# Editing a nanobody against a Streptomyces glycosyl hydrolase

The binder covers a surface of the Streptomyces glycosyl hydrolase made largely of loops and strands, where aromatic and aliphatic side chains lie among aspartates. All structures and binding outcomes here are computed predictions, and none comes from an assay.

Target: MSTSHTPNFLLDGLTPADEPSAKAESDIALWDDLFSSLTEHHTPDGKQSFLVIHDGSATWGIPGAPQLIALHITRDLTARTFRIEQADHPTMPFAQLWLVSRGCPPDAIQLPEDQHIEPADALTIRIEDQIRHSGTRYEIKDHYTHDSVPYETWVMVRDSDPSAADLPVRIFLEETDFDAFTYTVREGAFRDGTSANQWLFDRDTPLPEPPEHLVSADRRTRAALARSTTGQSATAASVHAPAAGSAPSPGAPSHRRGGRS

Starting nanobody: QVQLQESGGGLVQAGGSLRLSCAASGRTSGIPVMAWFRQTPGKEREFVAAIDFLYGVTLYADSVKGRLTISRGNAKNTVSLQMNVLKPDDTAVYYCAASVSLSSGEYDYWGQGTQVTVSS

Computed backbone of the complex, before any changes:
Amino acid sequence: MSTSHTPNFLLDGLTPADEPSAKAESDIALWDDLFSSLTEHHTPDGKQSFLVIHDGSATWGIPGAPQLIALHITRDLTARTFRIEQADHPTMPFAQLWLVSRGCPPDAIQLPEDQHIEPADALTIRIEDQIRHSGTRYEIKDHYTHDSVPYETWVMVRDSDPSAADLPVRIFLEETDFDAFTYTVREGAFRDGTSANQWLFDRDTPLPEPPEHLVSADRRTRAALARSTTGQSATAASVHAPAAGSAPSPGAPSHRRGGRS
Amino acid sequence: QVQLQESGGGLVQAGGSLRLSCAASGRTSGIPVMAWFRQTPGKEREFVAAIDFLYGVTLYADSVKGRLTISRGNAKNTVSLQMNVLKPDDTAVYYCAASVSLSSGEYDYWGQGTQVTVSS
């Protein structure tokens, strides 16, 4: 079986320039229909390609594994050689960041419109943009993808930005709502990996909002009041935006009997 | 408990087109993967196409590639199958299927089927 998103590597007539690239070519040759191209950018001069691939089999042997592969291909068209660099990523904005850091224009590797889950709100869009433009700010320490309903991915990072000095461990939590056909991304801030891991285990409080988000939310509230002579926000001070996934919070587990025979 | 309902089947001449639809109802909790299978009497169900809703990734049987297109429908938990350039060999009962896991190759729910008949 094949997909409509077959990766286009553009390697015909070229040979690997080094041993890592030869290995990458050999690995790619074994990819089957479960490997789909989500977005590609090929430079007009033919010298570079940037791809994000979804590996539909990634968790079959390793629960929680990252499902995205970013590839950067460079070509010497005179020597007729290529180099391939690749890395696994737990979420799309981190895969895109990896490609941007290698020279990909950010607007060239957006997901095609239609047929995929869309961001639920402006905060999600802002957090994803923050990640894509973060440069070397975030160092991924851990991640996990729960790839059945309720679907979520969390990514734990160390944040080197000065604004995060007091709470340098961050969790980016992606939650997908297949009923609403949307997803959310939220950022949580923690003193250390131990407190972040405890929150992931307990899930008994809202994801702790970064202090800089509370200041920005307060600033937006004051700006809205300044624009209106009468319209004022009814909310006091800090606001925790409800995660889209909180609405479909699973209650007690239920047993489901499918109609399969 | 999820129920799948197919629609859009019928009789069409070879070279013609049909559009099938399937909607999930009941306690869906959201359906990340939907698919189409088909079956002729006395044979096992044959995979036709699948879509995951996270990234819109599609998968097709070689026998239908380029002629059939699976896509998300307009309503939540709905899938469509656009069938073009139909051949008599495409005559079958078409079943909608759904999975609650993005990485599972198995389908948890099945529809009743809709008949597609392609006359020569």

Numbering runs sequentially along each chain, without an antibody scheme. Every edit is in the binder, and each variant is compared with the working design, the best so far.

## Y55→Q

Q: Binder Y55, in CDR2, packs against target L38, H54, L68 and L111. Is binding impaired by Y55→Q?

A: Yes, predicted binding is severely impaired, and no reliable pose emerges. Glutamine probably cannot replace a broad ring in this leucine-rich patch.

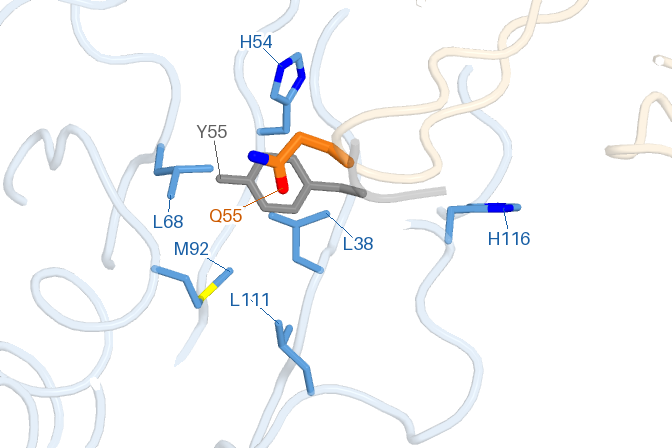
Y55→Q near target L38, H54, L68 and L111, with the old side chain gray, the new one orange and target residues blue. Throughout, dashed lines are the polar contacts of just the one model drawn; the text follows the consensus of the predictions, so the two can differ.

## F53→W

Q: Binder F53, in CDR2, rests against target F178 and F181. Is binding diminished in the F53→W variant?

A: No, predicted binding is about the same, so F53 stays. Tryptophan keeps both partners, while binder P32 and V100 move from target V149 to Y151. A larger ring seems tolerated.

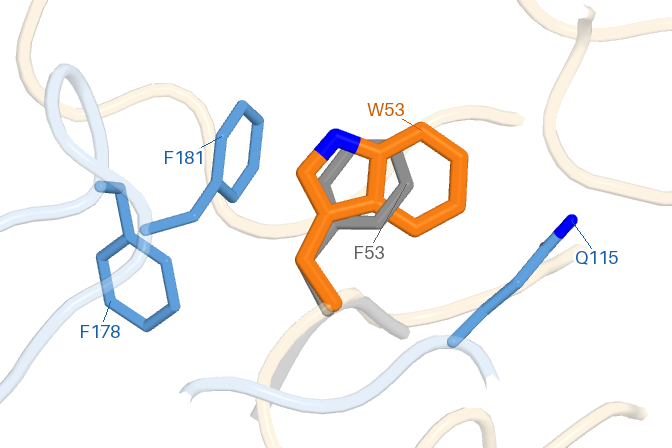
F53→W beside target F178 and F181.

## F53→S

Q: Would F53→S, at that same contact with target F178 and F181, likely compromise the binder's hold?

A: Yes, the predicted hold weakens. Serine still touches both rings but presumably buries much less of their surface.

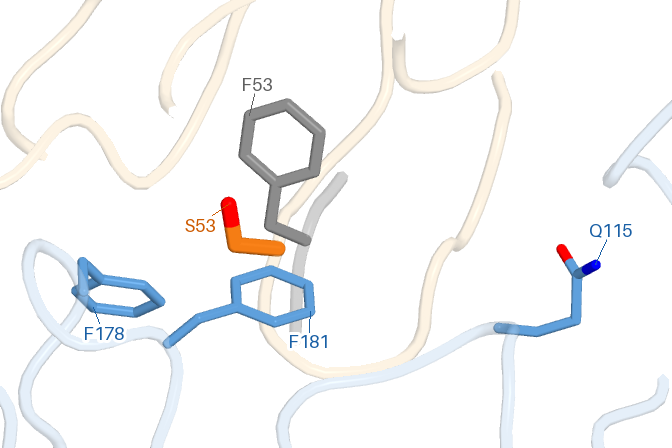
F53→S beside target F178 and F181.

## Y55→F

Q: Y55→F removes the hydroxyl from the ring lying against target L38, H54, L68 and L111. How does the variant compare in affinity?

A: It falls short in predicted affinity. The pose shifts, the ring loses target L111, and binder R72 meets target H116. The hydroxyl may help seat the ring, although no hydrogen bond accounts for this.

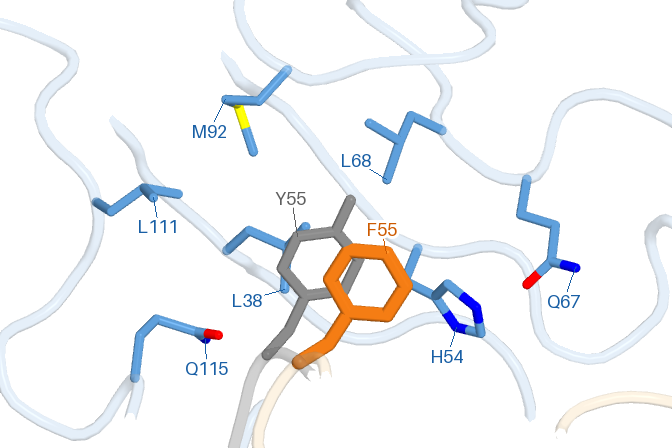
Y55→F among target L38, H54, L68 and L111.

## T28→A, L54→S and T58→V

Q: Binder T28, in CDR1, grazes target D179. In CDR2, L54 packs against target I117, Y151 and F178 and pairs backbones with I117, while T58 hydrogen-bonds to the target S4 backbone. Estimate whether T28→A, L54→S and T58→V improve, impair or maintain binding.

A: They greatly impair predicted binding, leaving no dependable pose. Losing leucine's nonpolar bulk is a plausible cause, but the edits cannot be separated.

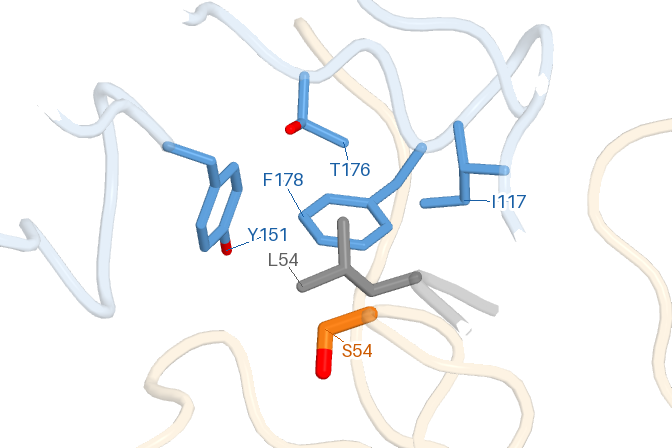
L54→S near target I117, Y151 and F178.

## P32→M and F53→L

Q: Binder P32, in CDR1, touches target V149 and F178, and F53 touches target F178 and F181. Consider P32→M with F53→L. Do they raise, lower or preserve binding?

A: They lower predicted binding sharply, with no convincing pose. Losing proline's rigidity, the aromatic ring or both may be responsible.

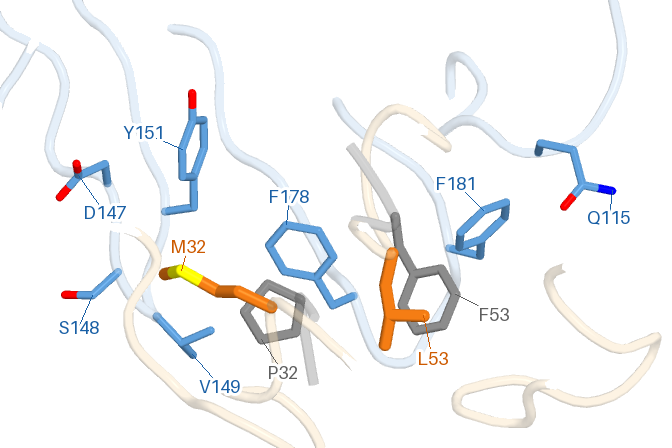
P32→M and F53→L laid onto the earlier design's pose, near target V149, F178 and F181.

## G105→K

Q: Binder G105, in CDR3, has no steady target contact. Is binding impaired by G105→K?

A: Not at all; predicted binding is enhanced, and K105 enters the working design. Lysine packs against target W60, and binder S29 gains contact with target V149. A long, positive side chain plausibly suits tryptophan's electron-rich ring.

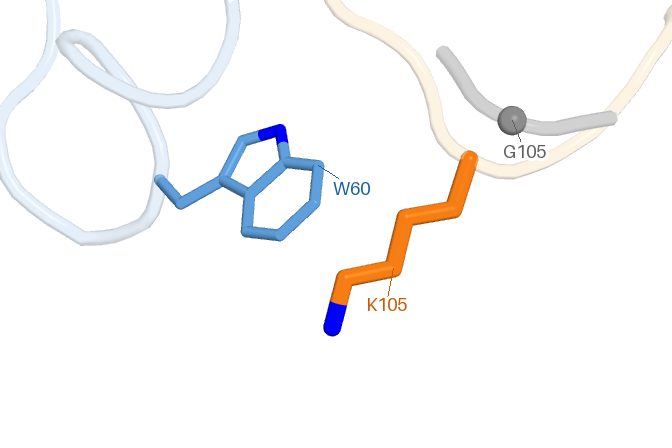
G105→K beside target W60.

## G30→K, Y55→L and S103→D

Q: The backbone of binder G30, in CDR1, hydrogen-bonds to target D179. Y55 packs against target L38, H54 and L68, and CDR3's S103 hydrogen-bonds to target T59, W60 and D147. Is binding diminished with G30→K, Y55→L and S103→D?

A: Yes, predicted binding is heavily diminished, and no pose is trustworthy. Removing a ring and placing an acid near target D147 could each contribute.

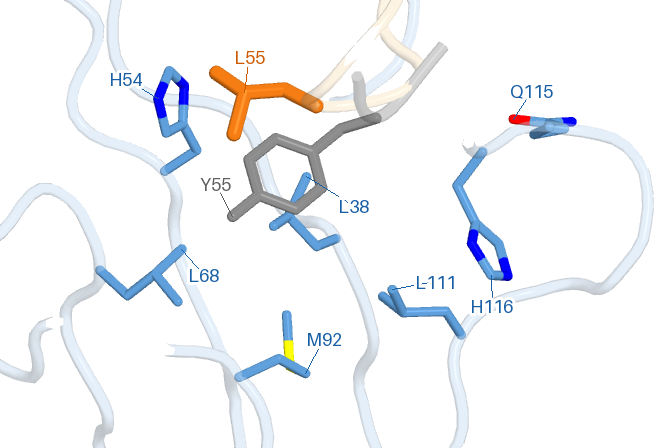
Y55→L laid onto the earlier design's pose, among target L38, H54 and L68.

## S29→G, L102→I and K105→R

Q: Binder S29, in CDR1, touches target V149. In CDR3, L102 pairs backbones with target D147 and packs against target Y151, while K105 lies on target W60. Would S29→G, L102→I and K105→R likely compromise the hold?

A: Unlikely; the predicted hold tightens, and all three are kept. G29 makes backbone hydrogen bonds with target F178 and D179, perhaps helped by glycine's flexibility. I102 retains leucine's contacts, and R105 reaches target L34 as well as W60. No single edit can be credited.

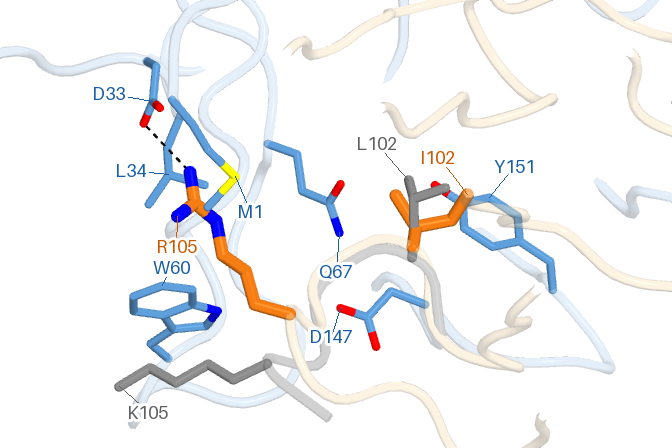
L102→I and K105→R near target L34, W60, D147 and Y151.

## G29→F and L54→F

Q: Binder G29 hydrogen-bonds to target F178 and D179. L54 pairs backbones with target I117 and packs against target Y151 and F178. How does the G29→F, L54→F variant compare in affinity?

A: Its predicted affinity falls far short. F29 touches target D179 but lacks glycine's hydrogen bonds. F54 trades packing on target Y151 for I117 and T176, and binder L59 leaves target D33. Either ring may be too bulky.

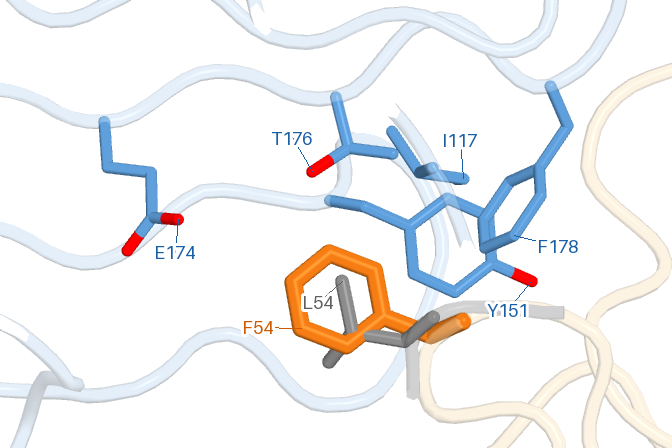
L54→F near target I117, Y151, T176 and F178.

## L54→I and I102→L

Q: Binder L54 and I102 both touch target Y151 and pair backbones with target I117 and D147, respectively; L54 also touches target F178. Estimate whether L54→I with I102→L improves, impairs or maintains binding.

A: It likely impairs predicted binding. Both positions keep their partners, and L102 adds target H54, though binder G56 loses its backbone bond with target Q115. Side-chain branching may matter, but the contacts offer no clear explanation.

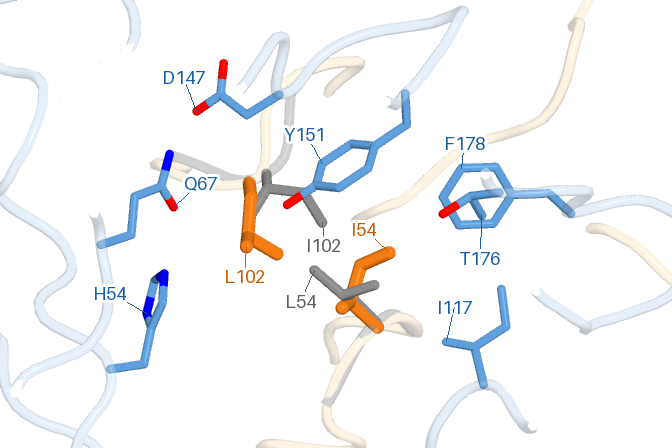
L54→I and I102→L near target H54, I117, D147, Y151 and F178.

## R27→M and S104→G

Q: Binder R27, in CDR1, hydrogen-bonds to the target V149 backbone, while CDR3's S104 has no steady contact. Consider R27→M with S104→G. Do they raise, lower or preserve binding?

A: They raise predicted binding, and both carry forward. Neither new residue steadily touches the target, but binder P32 and V100 gain contact with target Y151, and binder S101 hydrogen-bonds to target D147. Some other contacts lapse. The benefit may come indirectly, through resettled loops.

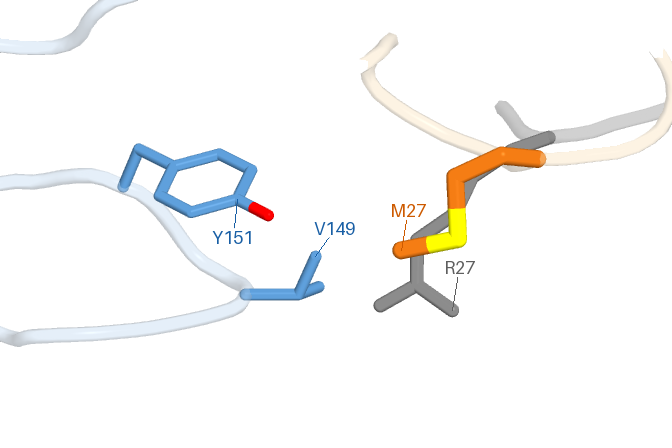
R27→M near target V149 and Y151.

## P32→F, Y55→I and R105→W

Q: Binder P32 now touches target Y151 and F178; Y55 touches target L38, H54, L68 and M92; and R105 touches target W60. Is binding impaired by P32→F, Y55→I and R105→W?

A: Yes, predicted binding is badly impaired, with no credible pose. Losing tyrosine is a suspect, given the single edits at that position, but the other changes may contribute.

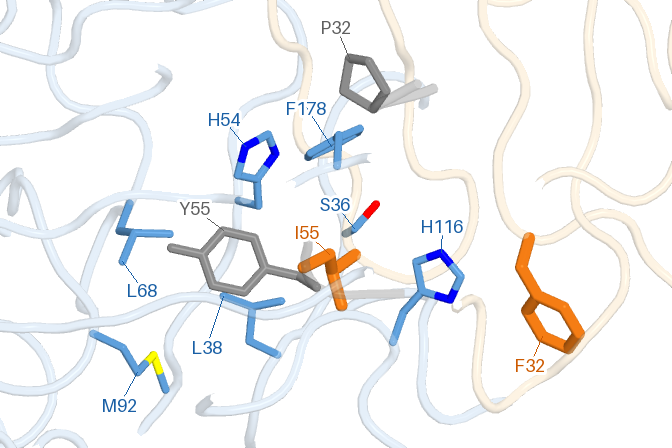
Y55→I and P32→F near target L38, H54, L68, M92 and F178.

## F53→D, L59→H and S103→D

Q: Binder F53 touches target F178 and F181, CDR2's L59 touches target D33, and S103 hydrogen-bonds to target W60 and D147. Is binding diminished with F53→D, L59→H and S103→D?

A: Yes, predicted binding is greatly diminished. The pose shifts, H59 has no steady partner, and binder N77 loses its bond to target D179. D103 forms a salt bridge with target R260 but sits near the like charge of target D147. That repulsion and D53's charge against the aromatic pair are probably both unfavorable.

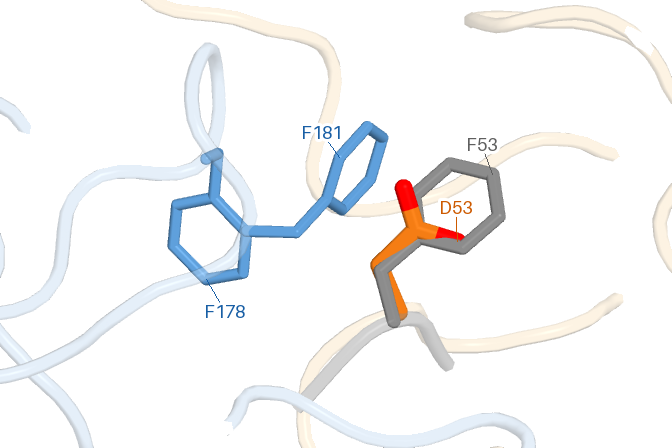
F53→D beside target F178 and F181.

## D52→E

Q: Binder D52, in CDR2, only brushes target H54. Would D52→E likely compromise the hold?

A: Unlikely; the modelled hold tightens, and E52 joins the working design. Glutamate packs against target H54, presumably through its extra reach, although binder L54 loses its backbone bond with target I117.

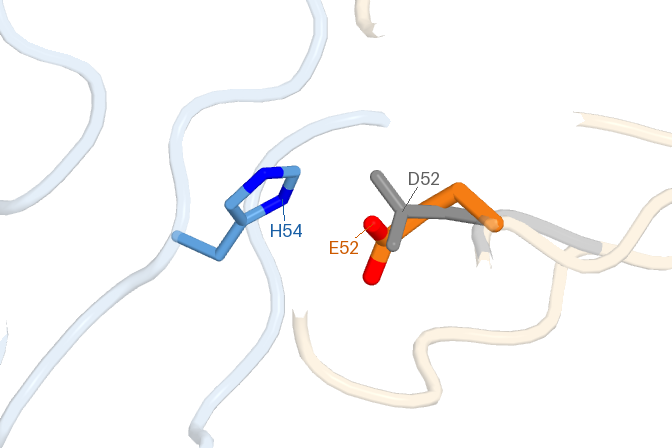
D52→E beside target H54.

## F53→L and I102→P

Q: Binder F53 packs against target F178 and F181 and pairs backbones with target I117. I102 contacts target Q67, D147, Y151 and F178, including a backbone bond with D147. How does the F53→L, I102→P variant compare in affinity?

A: It falls well below the working design in predicted affinity. The pose shifts, L53 retains only target F178, and P102 only packs against target D147 and Y151. Proline lacks an amide hydrogen, which could explain the lost D147 bond, though either edit may drive the decline.

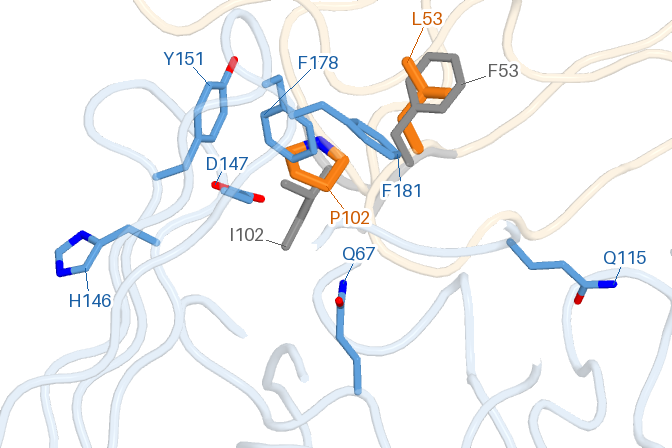
I102→P and F53→L near target Q67, D147, Y151, F178 and F181.

## The final design

The best design carries R27→M, S29→G, D52→E, L102→I, S104→G and G105→R. Its interface is confidently modelled, and its predicted binding is far better than the starting nanobody's.

Final sequence: QVQLQESGGGLVQAGGSLRLSCAASGMTGGIPVMAWFRQTPGKEREFVAAIEFLYGVTLYADSVKGRLTISRGNAKNTVSLQMNVLKPDDTAVYYCAASVSISGREYDYWGQGTQVTVSS

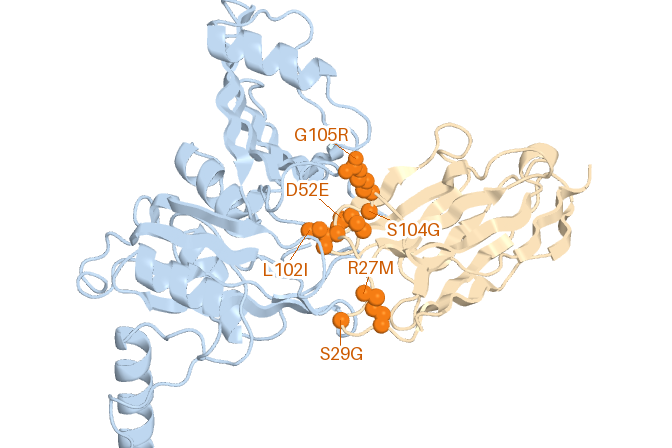
The whole final complex, with the target pale blue, the binder pale orange and side chains that differ from the start as orange spheres.

## What this target wants from a binder

The predictions favor an aromatic core in CDR2: tyrosine at binder position 55 against target L38, H54 and L68, and phenylalanine or tryptophan at 53 against target F178 and F181. Around that core, they favor glutamate at binder 52 to reach target H54, and a long, positive side chain at 105 to lie on target W60.

With less certainty, because these positions change only in combinations, they favor binder G29 and P32 beside target F178, L54 against target I117 and F178, I102 against target D147 and Y151, and S103 bonding to target W60.

The predictions disfavor replacing binder Y55, even with phenylalanine, or making 53 small and polar. Combinations with aspartate at 103, proline at 102 or bulkier side chains at 29, 32 or 54 also fare poorly in the models.